Researcher: The target is a ribosome-associated protein from Bacillota, or possibly one domain of it, and the binder is a 94-residue minibinder.

Target sequence: MKVSETQVSITTEYIKLEALLKHAGISETGGQAKTMIQGGEVQVNGEVCLQRGKKIRPGDSIMVAGRKYVVR

Starting binder sequence: DDDPVRPVEEIDLREIEKEMLGDRFLLHVRLYRDDEEGKYILLFVIKDRDGNVVRVRKKEVSLSASRDEIVEIAERMARRVVRGFLRALEEARR

The predicted pose of the binder on its target:
């Protein structure tokens, strides 16, 4: 099955996972992002991540709802 | 470390993996401590042979639970998670 990929640009050294979901338009609110992350719906670099404050840097990727987002 | 959800350890349930999943899938079980909500979290992840996550479940456990109690809960829940996964997999193949 083909997994779509989207690139997400950041201008800082890193972005917290919760903020990334909002920045990329994956969630509309912080509460929605928290629920998705703590619900085990988000993978970081192929591993399920429960940490809302996980620091995501250029080169990292996340997976949500079958879609892959690569941070640059 | 500022994140209130902290990884604690991986729980070795390879015996259950071999018994119930054989060589078809991998079972990973990890323990976290959530200091914000005041609980342990057991995270159950099944991966296929290519490393793709195909099943995720979690179980909250009281912070008052001993390490031995946590392992017993993990074993019991892992069997339930794997059984549910295998049932769903069989239904999808029909």
């Amino acid at each position: 099955m083909k997994v779509s990929e989207t690139q997400v640009s950041i201008t800082t050294e890193y972005i917290k996972l919760e903020a990334l979901l909002k920045h990329a338009g994956i969630s509309e609110t912080g509460g929605q992002a928290k629920t998705m992350i703590q619900g085990g719906e988000v993978q970081v670099n192929g591993e399920v991540c429960l940490q809302r404050g996980k620091k995501i840097r250029p080169g990292d990727s996340i997976m949500v709802a079958g879609r892959k987002y690569v941070v640059r | 470390d500022d994140d209130p959800v902290r990884p604690v350890e991986e729980i070795d349930l390879r015996e259950i993996e071999k018994e119930m999943l054989g060589d078809r899938f991998l079972l990973h079980v990890r323990l976290y401590r959530d200091d914000e909500e005041g609980k342990y979290i057991l995270l159950f992840v099944i991966k296929d042979r290519d490393g793709n996550v195909v099943r995720v479940r979690k179980k909250e456990v009281s912070l008052s639970a001993s390490r031995d109690e946590i392992v017993e809960i993990a074993e019991r829940m892992a069997r339930r998670v794997v059984r549910g996964f295998l049932r769903a997999l069989e239904e999808a193949r029909r």

Where do they meet?

Modeller: Mostly on the target's loops. Its V48 and L50 form a nonpolar patch, with Q43, E47 and the stretch from Q51 to K55 nearby, while a helix adds K34, Q38 and G39. The binder covers the patch with its strands and reaches the polar surroundings largely with its loops. Every structure and binding outcome here is predicted from a modelled interface, not measured.

Researcher: With the starting design as the reference, what does E17Q in the binder's first helix do?

Modeller: The modelled interaction stays about the same, so the reference stands. Neither glutamate nor its neutral counterpart has a steady contact with the target there. Elsewhere, binder R30 loses its salt bridge to target E47, which suggests that this pair matters little.

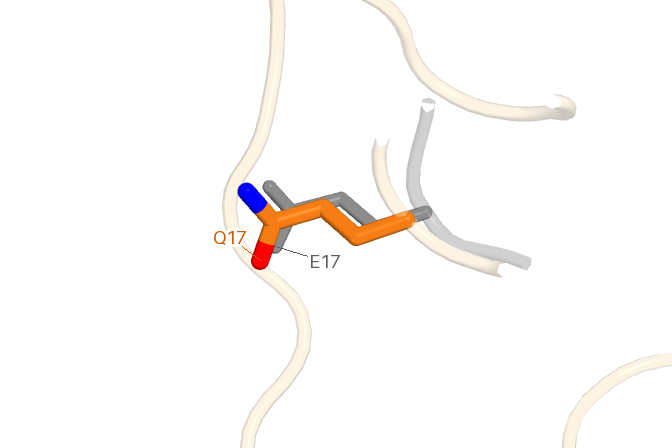
E17Q, with the old side chain gray and the new one orange; target residues, blue in close-ups, are too distant to appear here. The close-ups each come from a single predicted structure, whose polar contacts are dashed; the text goes by what most predictions agree on, which may be fewer bonds.

Researcher: What about L43S in the third strand, with A92E in the second helix?

Modeller: That mutant is far less likely to bind, by the model. Binder L43 rests against target V48 and L50 in the reference, whereas A92 has no lasting contact. The mutant cannot be placed reliably on the target. Small, polar serine would cover the nonpolar patch poorly, making L43S the likelier cause, though the two mutations are not separated.

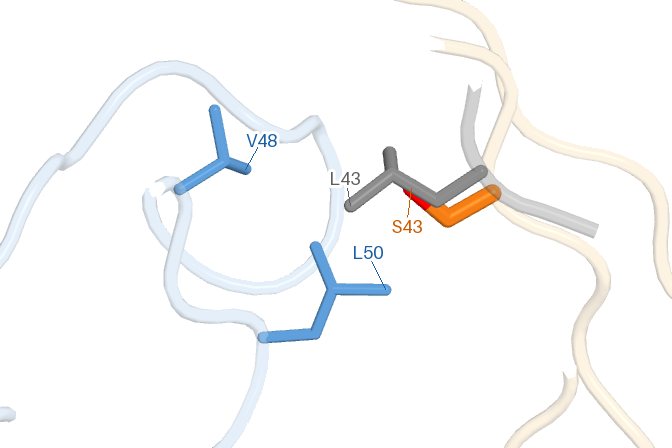
L43S beside target V48 and L50.

Researcher: And R6Y in the first strand, with V56F in the fourth?

Modeller: The pair comes out far behind in the prediction. Binder position 6 only grazes target Q51 with either side chain. Binder V56 brushes target G40 and V48, while phenylalanine presses against G40, and the bridge from binder R30 to target E47 disappears. The ring may be too bulky there, but the contacts do not clearly explain so large a drop.

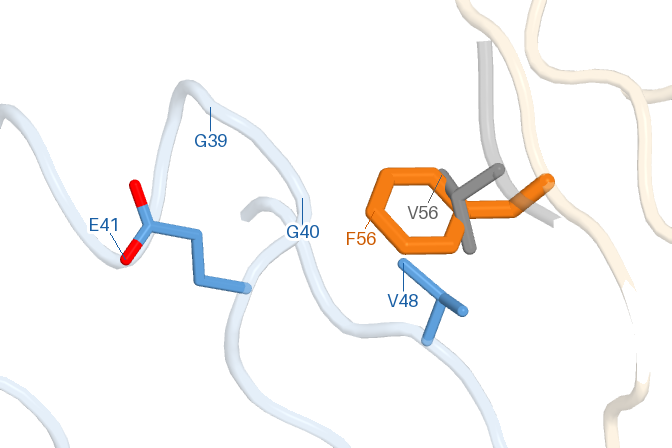
V56F with target G39, G40, E41 and V48.

Researcher: How do the loop mutations E36S and V53N fare together?

Modeller: The modelled interaction gets much weaker. In the reference, binder E36 forms a salt bridge with target R52, and binder V53 lies against target Q43 and V48. The mutant has no dependable bound arrangement. Serine removes a charge and asparagine makes a nonpolar contact polar, so either could be responsible.

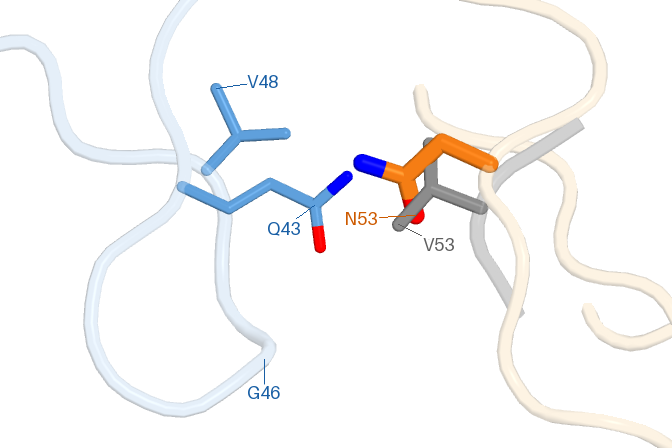
V53N near target Q43, G46 and V48.

Researcher: What happens with V5F in the first strand and R30M in the second?

Modeller: This is expected to be a much weaker binder. F5 keeps valine's backbone hydrogen bond to target Q51 and adds packing against target L50 and Q51. However, methionine cannot replace the salt bridge to target E47, and binder D3 loses its hydrogen bond to the backbone of target R52. Since the R30 bridge seemed dispensable earlier, the larger ring may be disturbing the loop around D3.

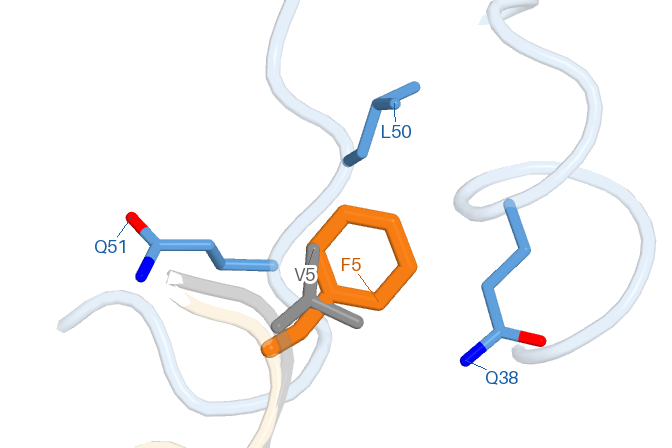
V5F with target Q38, L50 and Q51.

Researcher: Suppose R6Y is paired with the loop mutation H28P.

Modeller: That mutant comes out ahead in the prediction and becomes the reference. Y6 still only grazes target Q51, and neither residue at binder position 28 has a steady contact. Binder V56 now settles against target G40, while binder R30 and V45 lose their contacts with target E47 and V48, respectively. Proline may stiffen its loop, but neither mutation can be credited alone. The result also points to V56F as the trouble in the earlier R6Y pair.

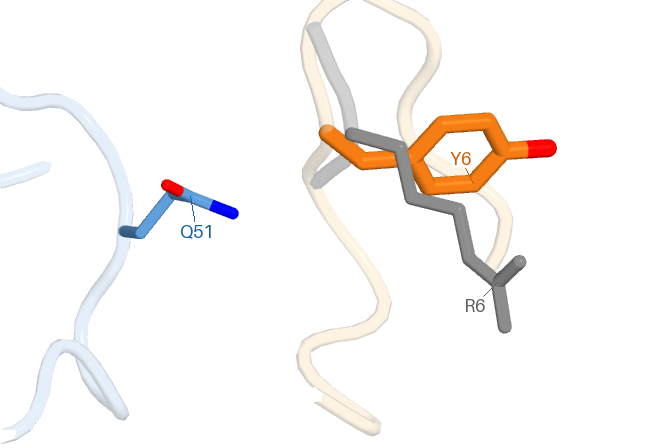
R6Y beside target Q51.

Researcher: On that new reference, what does L43K do?

Modeller: It makes binding far less likely, by the model. Leucine's packing against target V48 and L50 gives way to a complex with no trustworthy placement. This mutation isolates binder position 43, and the probable cost is burying a charge against nonpolar side chains, consistent with the serine result.

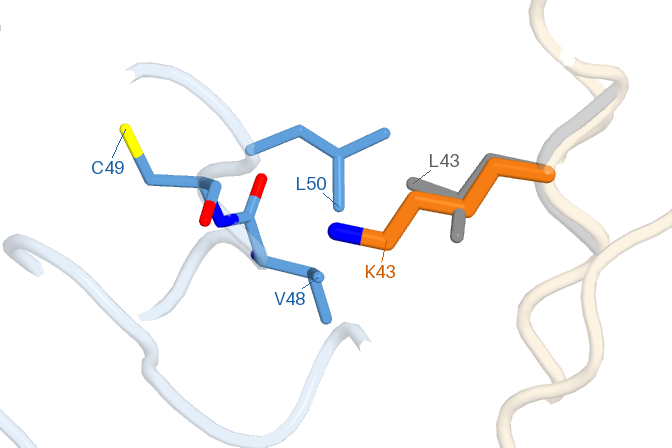
L43K laid onto the reference pose, with target V48, C49 and L50.

Researcher: What about D3K in the N-terminal loop, with Y32V in the second strand?

Modeller: A much weaker binder is expected. In the reference, D3 lies against target Q51 and hydrogen-bonds to the backbone of target R52 and G53, while binder Y32 covers target L50. The mutant's position is uncertain. Lysine's side chain cannot accept hydrogen bonds as aspartate's does, and valine has less reach than tyrosine, so both may contribute.

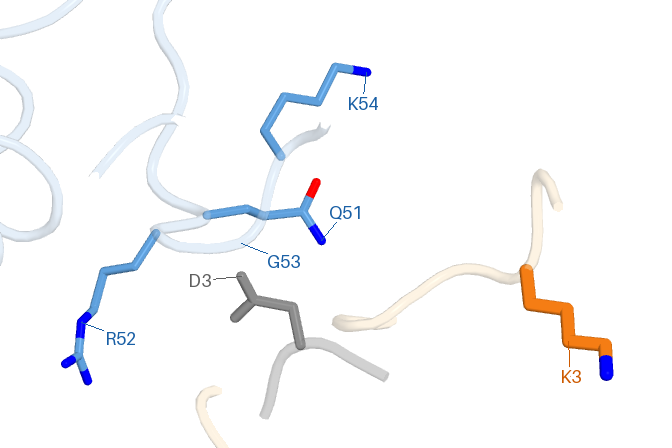
D3K laid onto the reference pose, with target Q51, R52, G53 and K54.

Researcher: And Y32V with K58I in the fourth strand?

Modeller: This pair falls far behind in the prediction. It replaces both the ring against target L50 and the lysine that hydrogen-bonds to the backbone of target Q38, and no reliable docking emerges. Y32V is common to this mutant and the previous one, which suggests that the ring matters without proving it.

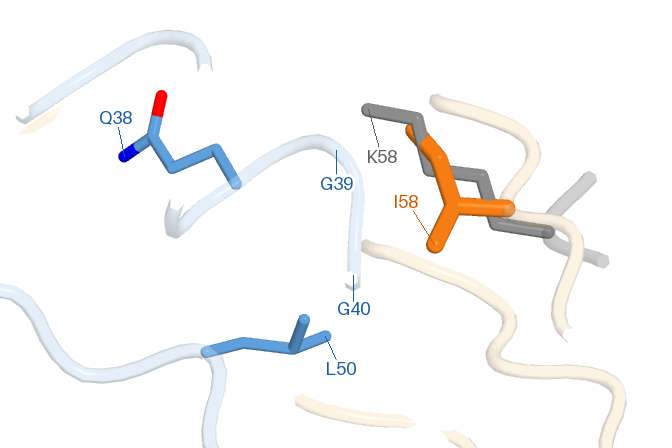
K58I with target Q38, G39, G40 and L50.

Researcher: What comes of V5K with E36R?

Modeller: The modelled interaction weakens sharply. In the reference, binder V5 makes a backbone hydrogen bond to target Q51 and binder E36 pairs with target R52, but the mutant has no well-defined pose. Arginine could repel R52, and lysine could bring a charge too near the nonpolar patch.

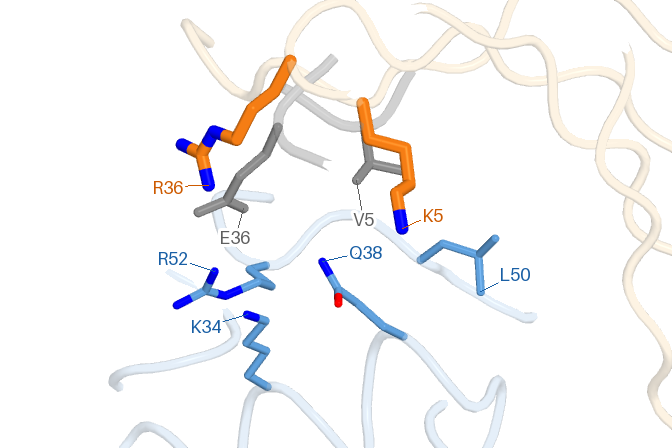
V5K and E36R with target K34, Q38, L50 and R52.

Researcher: How about D3T with E36D?

Modeller: The model makes this mutant much less likely to bind. Threonine still touches target Q51 but loses the hydrogen bonds to the backbone of target R52 and G53, and the shorter D36 hardly reaches R52. Binder V5 also loses its bond to target Q51, E37 its bridge to target K34, and V56 its packing on target G40. New contacts from binder P7 to target Q51 and binder V45 to target V48 apparently cannot compensate. Side-chain geometry seems to matter in these loops, as well as charge.

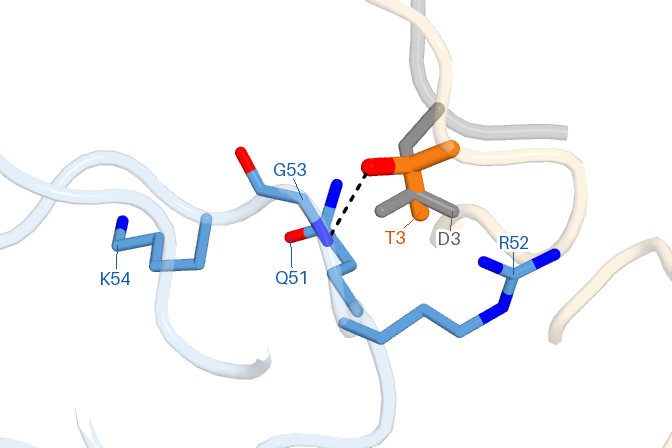
D3T beside target Q51, R52, G53 and K54.

Researcher: What does V53K do alone?

Modeller: It is expected to give a far weaker binder. Valine sits against target Q43 and V48, whereas the lysine mutant cannot be positioned with confidence. A long, charged side chain probably fits badly at this edge of the nonpolar patch.

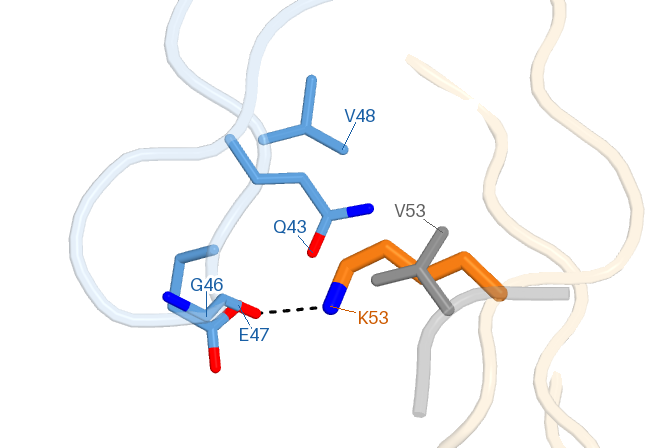
V53K with target Q43, G46, E47 and V48.

Researcher: And K58V alone?

Modeller: The modelled interaction gets stronger, and K58V joins the reference. The binder trades lysine's hydrogen bond to the backbone of target Q38 for valine's packing against target G39. Glycine has no side chain, so a compact nonpolar group can plausibly sit close to the helix there. This casts more suspicion on Y32V in its pairing with K58I, although isoleucine is larger than valine.

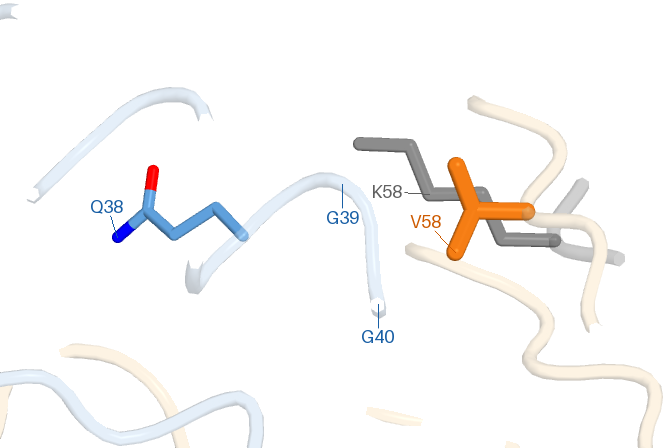
K58V near target Q38, G39 and G40.

Researcher: What about D1S at the N-terminus, with I41Y in the third strand?

Modeller: The mutant is expected to be a stronger binder, and both mutations are carried forward. Binder position 1 has no steady contact either way. I41 only skims target L50, whereas tyrosine packs against target L50 and Q38 and hydrogen-bonds to Q38. Binder D3 trades its bond to the backbone of target R52 for one to K54 and rests on target G53. Binder V5 gains packing on target Q51, while binder E36 loses a bridge to target K34. A ring with a polar tip suits this mixed surface, so I41Y is the likelier contributor, though it is not isolated.

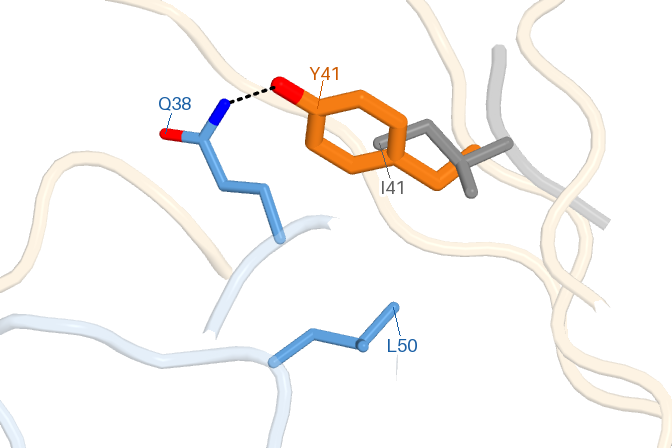
I41Y beside target Q38 and L50.

Researcher: How do the neighbouring loop mutations E36Q and E37M fare?

Modeller: They come out behind in the prediction. Glutamine keeps a hydrogen bond to target R52 in place of the salt bridge. Binder E37 both lies against target K34 and pairs with its charge, but methionine only brushes target K34, Q38 and R52. Neutralising this loop probably reduces its attraction to the basic residues opposite.

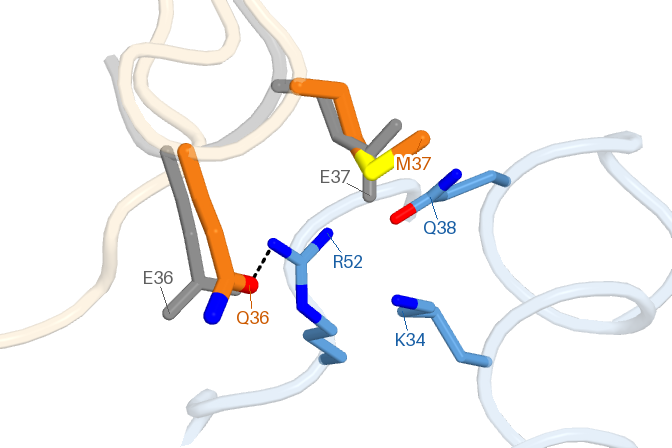
E36Q and E37M with target K34, Q38 and R52.

Researcher: What does V53A do?

Modeller: It finishes about level in the prediction, so the reference keeps valine. Alanine makes only glancing contact with target Q43 and V48, and binder V45 comes away from target V48. Full packing here therefore seems optional, and the trouble with lysine probably lies in its added charge or bulk.

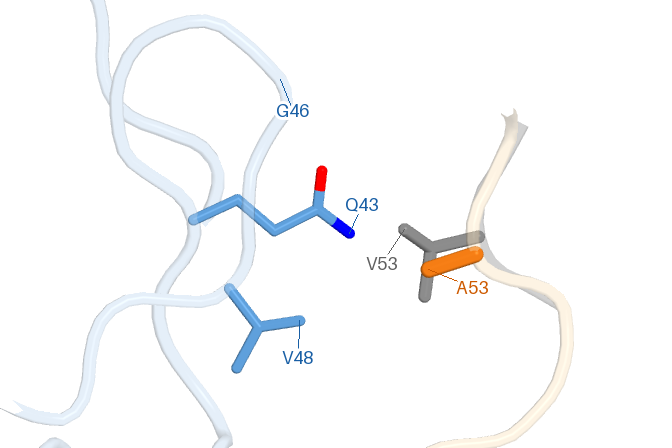
V53A near target Q43, G46 and V48.

Researcher: And D2L in the N-terminal loop, with E36L?

Modeller: The modelled interaction gets weaker. Binder position 2 loses a faint contact with target K55, and L36 merely grazes target R52 where glutamate formed a salt bridge. Binder D34 also loses a bridge to R52, and binder V5 its packing on target Q51. The lost charge pairing is the most plausible cause.

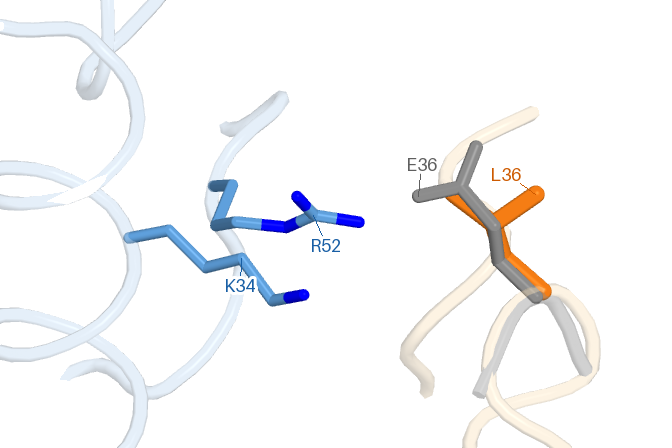
E36L with target K34 and R52.

Researcher: What if E36L comes with E37L?

Modeller: Binding becomes far less likely, by the model. The salt bridges to target R52 and K34 both give way to light touches. Binder V5 also loses packing on target L50, and binder Y41 on target Q38. The drop exceeds that of E36Q with E37M, perhaps because leucine's side chain cannot even keep a hydrogen bond.

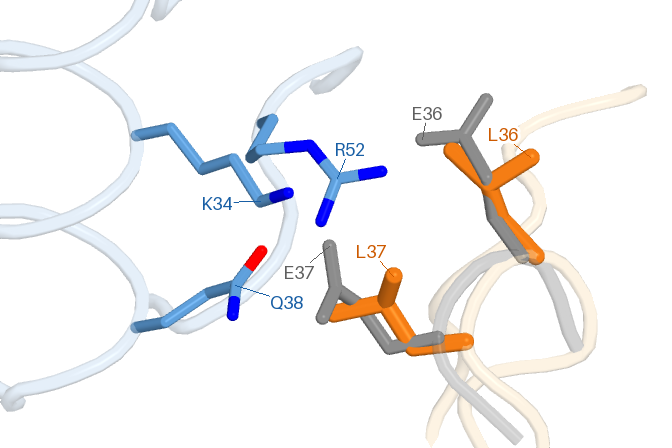
E36L and E37L with target K34, Q38 and R52.

Researcher: What happens with D3A and L43Y?

Modeller: That mutant lands far behind in the prediction, with no credible bound pose. Alanine lacks the carboxylate that bonds to the backbone of target G53 and K54, and tyrosine may be too large or polar for leucine's place on target V48 and L50. Either could account for the loss.

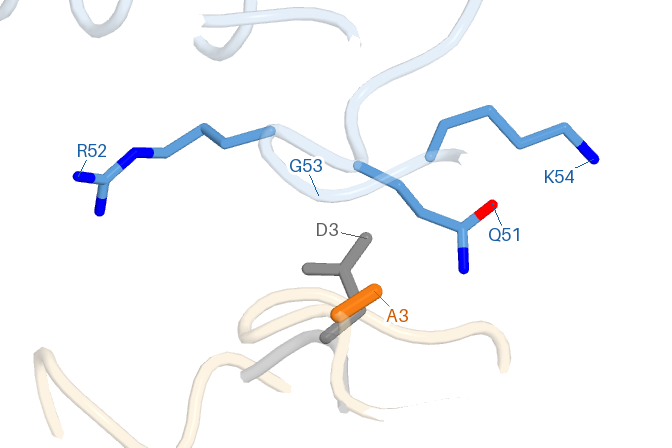
D3A beside target Q51, R52, G53 and K54.

Researcher: Which design is best overall?

Modeller: The reference carrying D1S, R6Y, H28P, I41Y and K58V. It is expected to be a much stronger binder than the starting design, and its interface is predicted with confidence.

Final binder sequence: SDDPVYPVEEIDLREIEKEMLGDRFLLPVRLYRDDEEGKYYLLFVIKDRDGNVVRVRVKEVSLSASRDEIVEIAERMARRVVRGFLRALEEARR

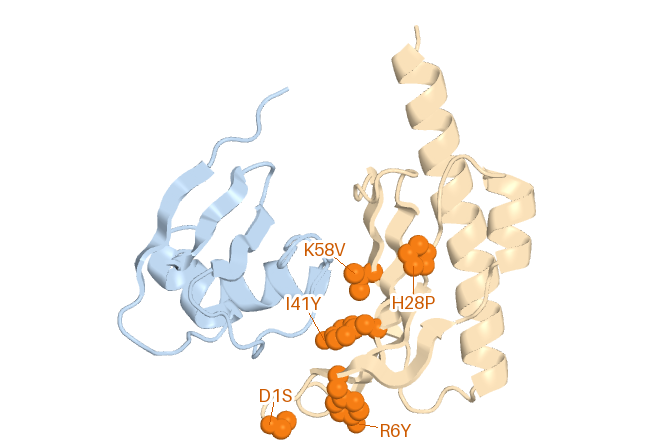
The final complex, with the target pale blue, the binder pale orange and the side chains that differ from the start as orange spheres.

Researcher: So what does this target want from a binder?

Modeller: The predictions favor a nonpolar centre over target V48 and L50, built on binder L43 with V5, Y32, V45 and V56 around it. Beside that, they favor compact valine at binder position 58 against target G39, and probably tyrosine at 41, spanning target L50 and Q38. Binder position 53 suits a small nonpolar residue, either valine or alanine.

At the rim they favor acidic side chains: binder D3 for the target backbone at G53 and K54, binder D34 and E36 for target R52, and binder E37 for target K34.

They most clearly disfavor lysine at binder positions 43 and 53. With less certainty, because those mutations come in pairs, they also disfavor replacing D3, shrinking Y32, putting phenylalanine at 5 or 56, and removing or reversing the negative charge of the binder loop at 36 and 37.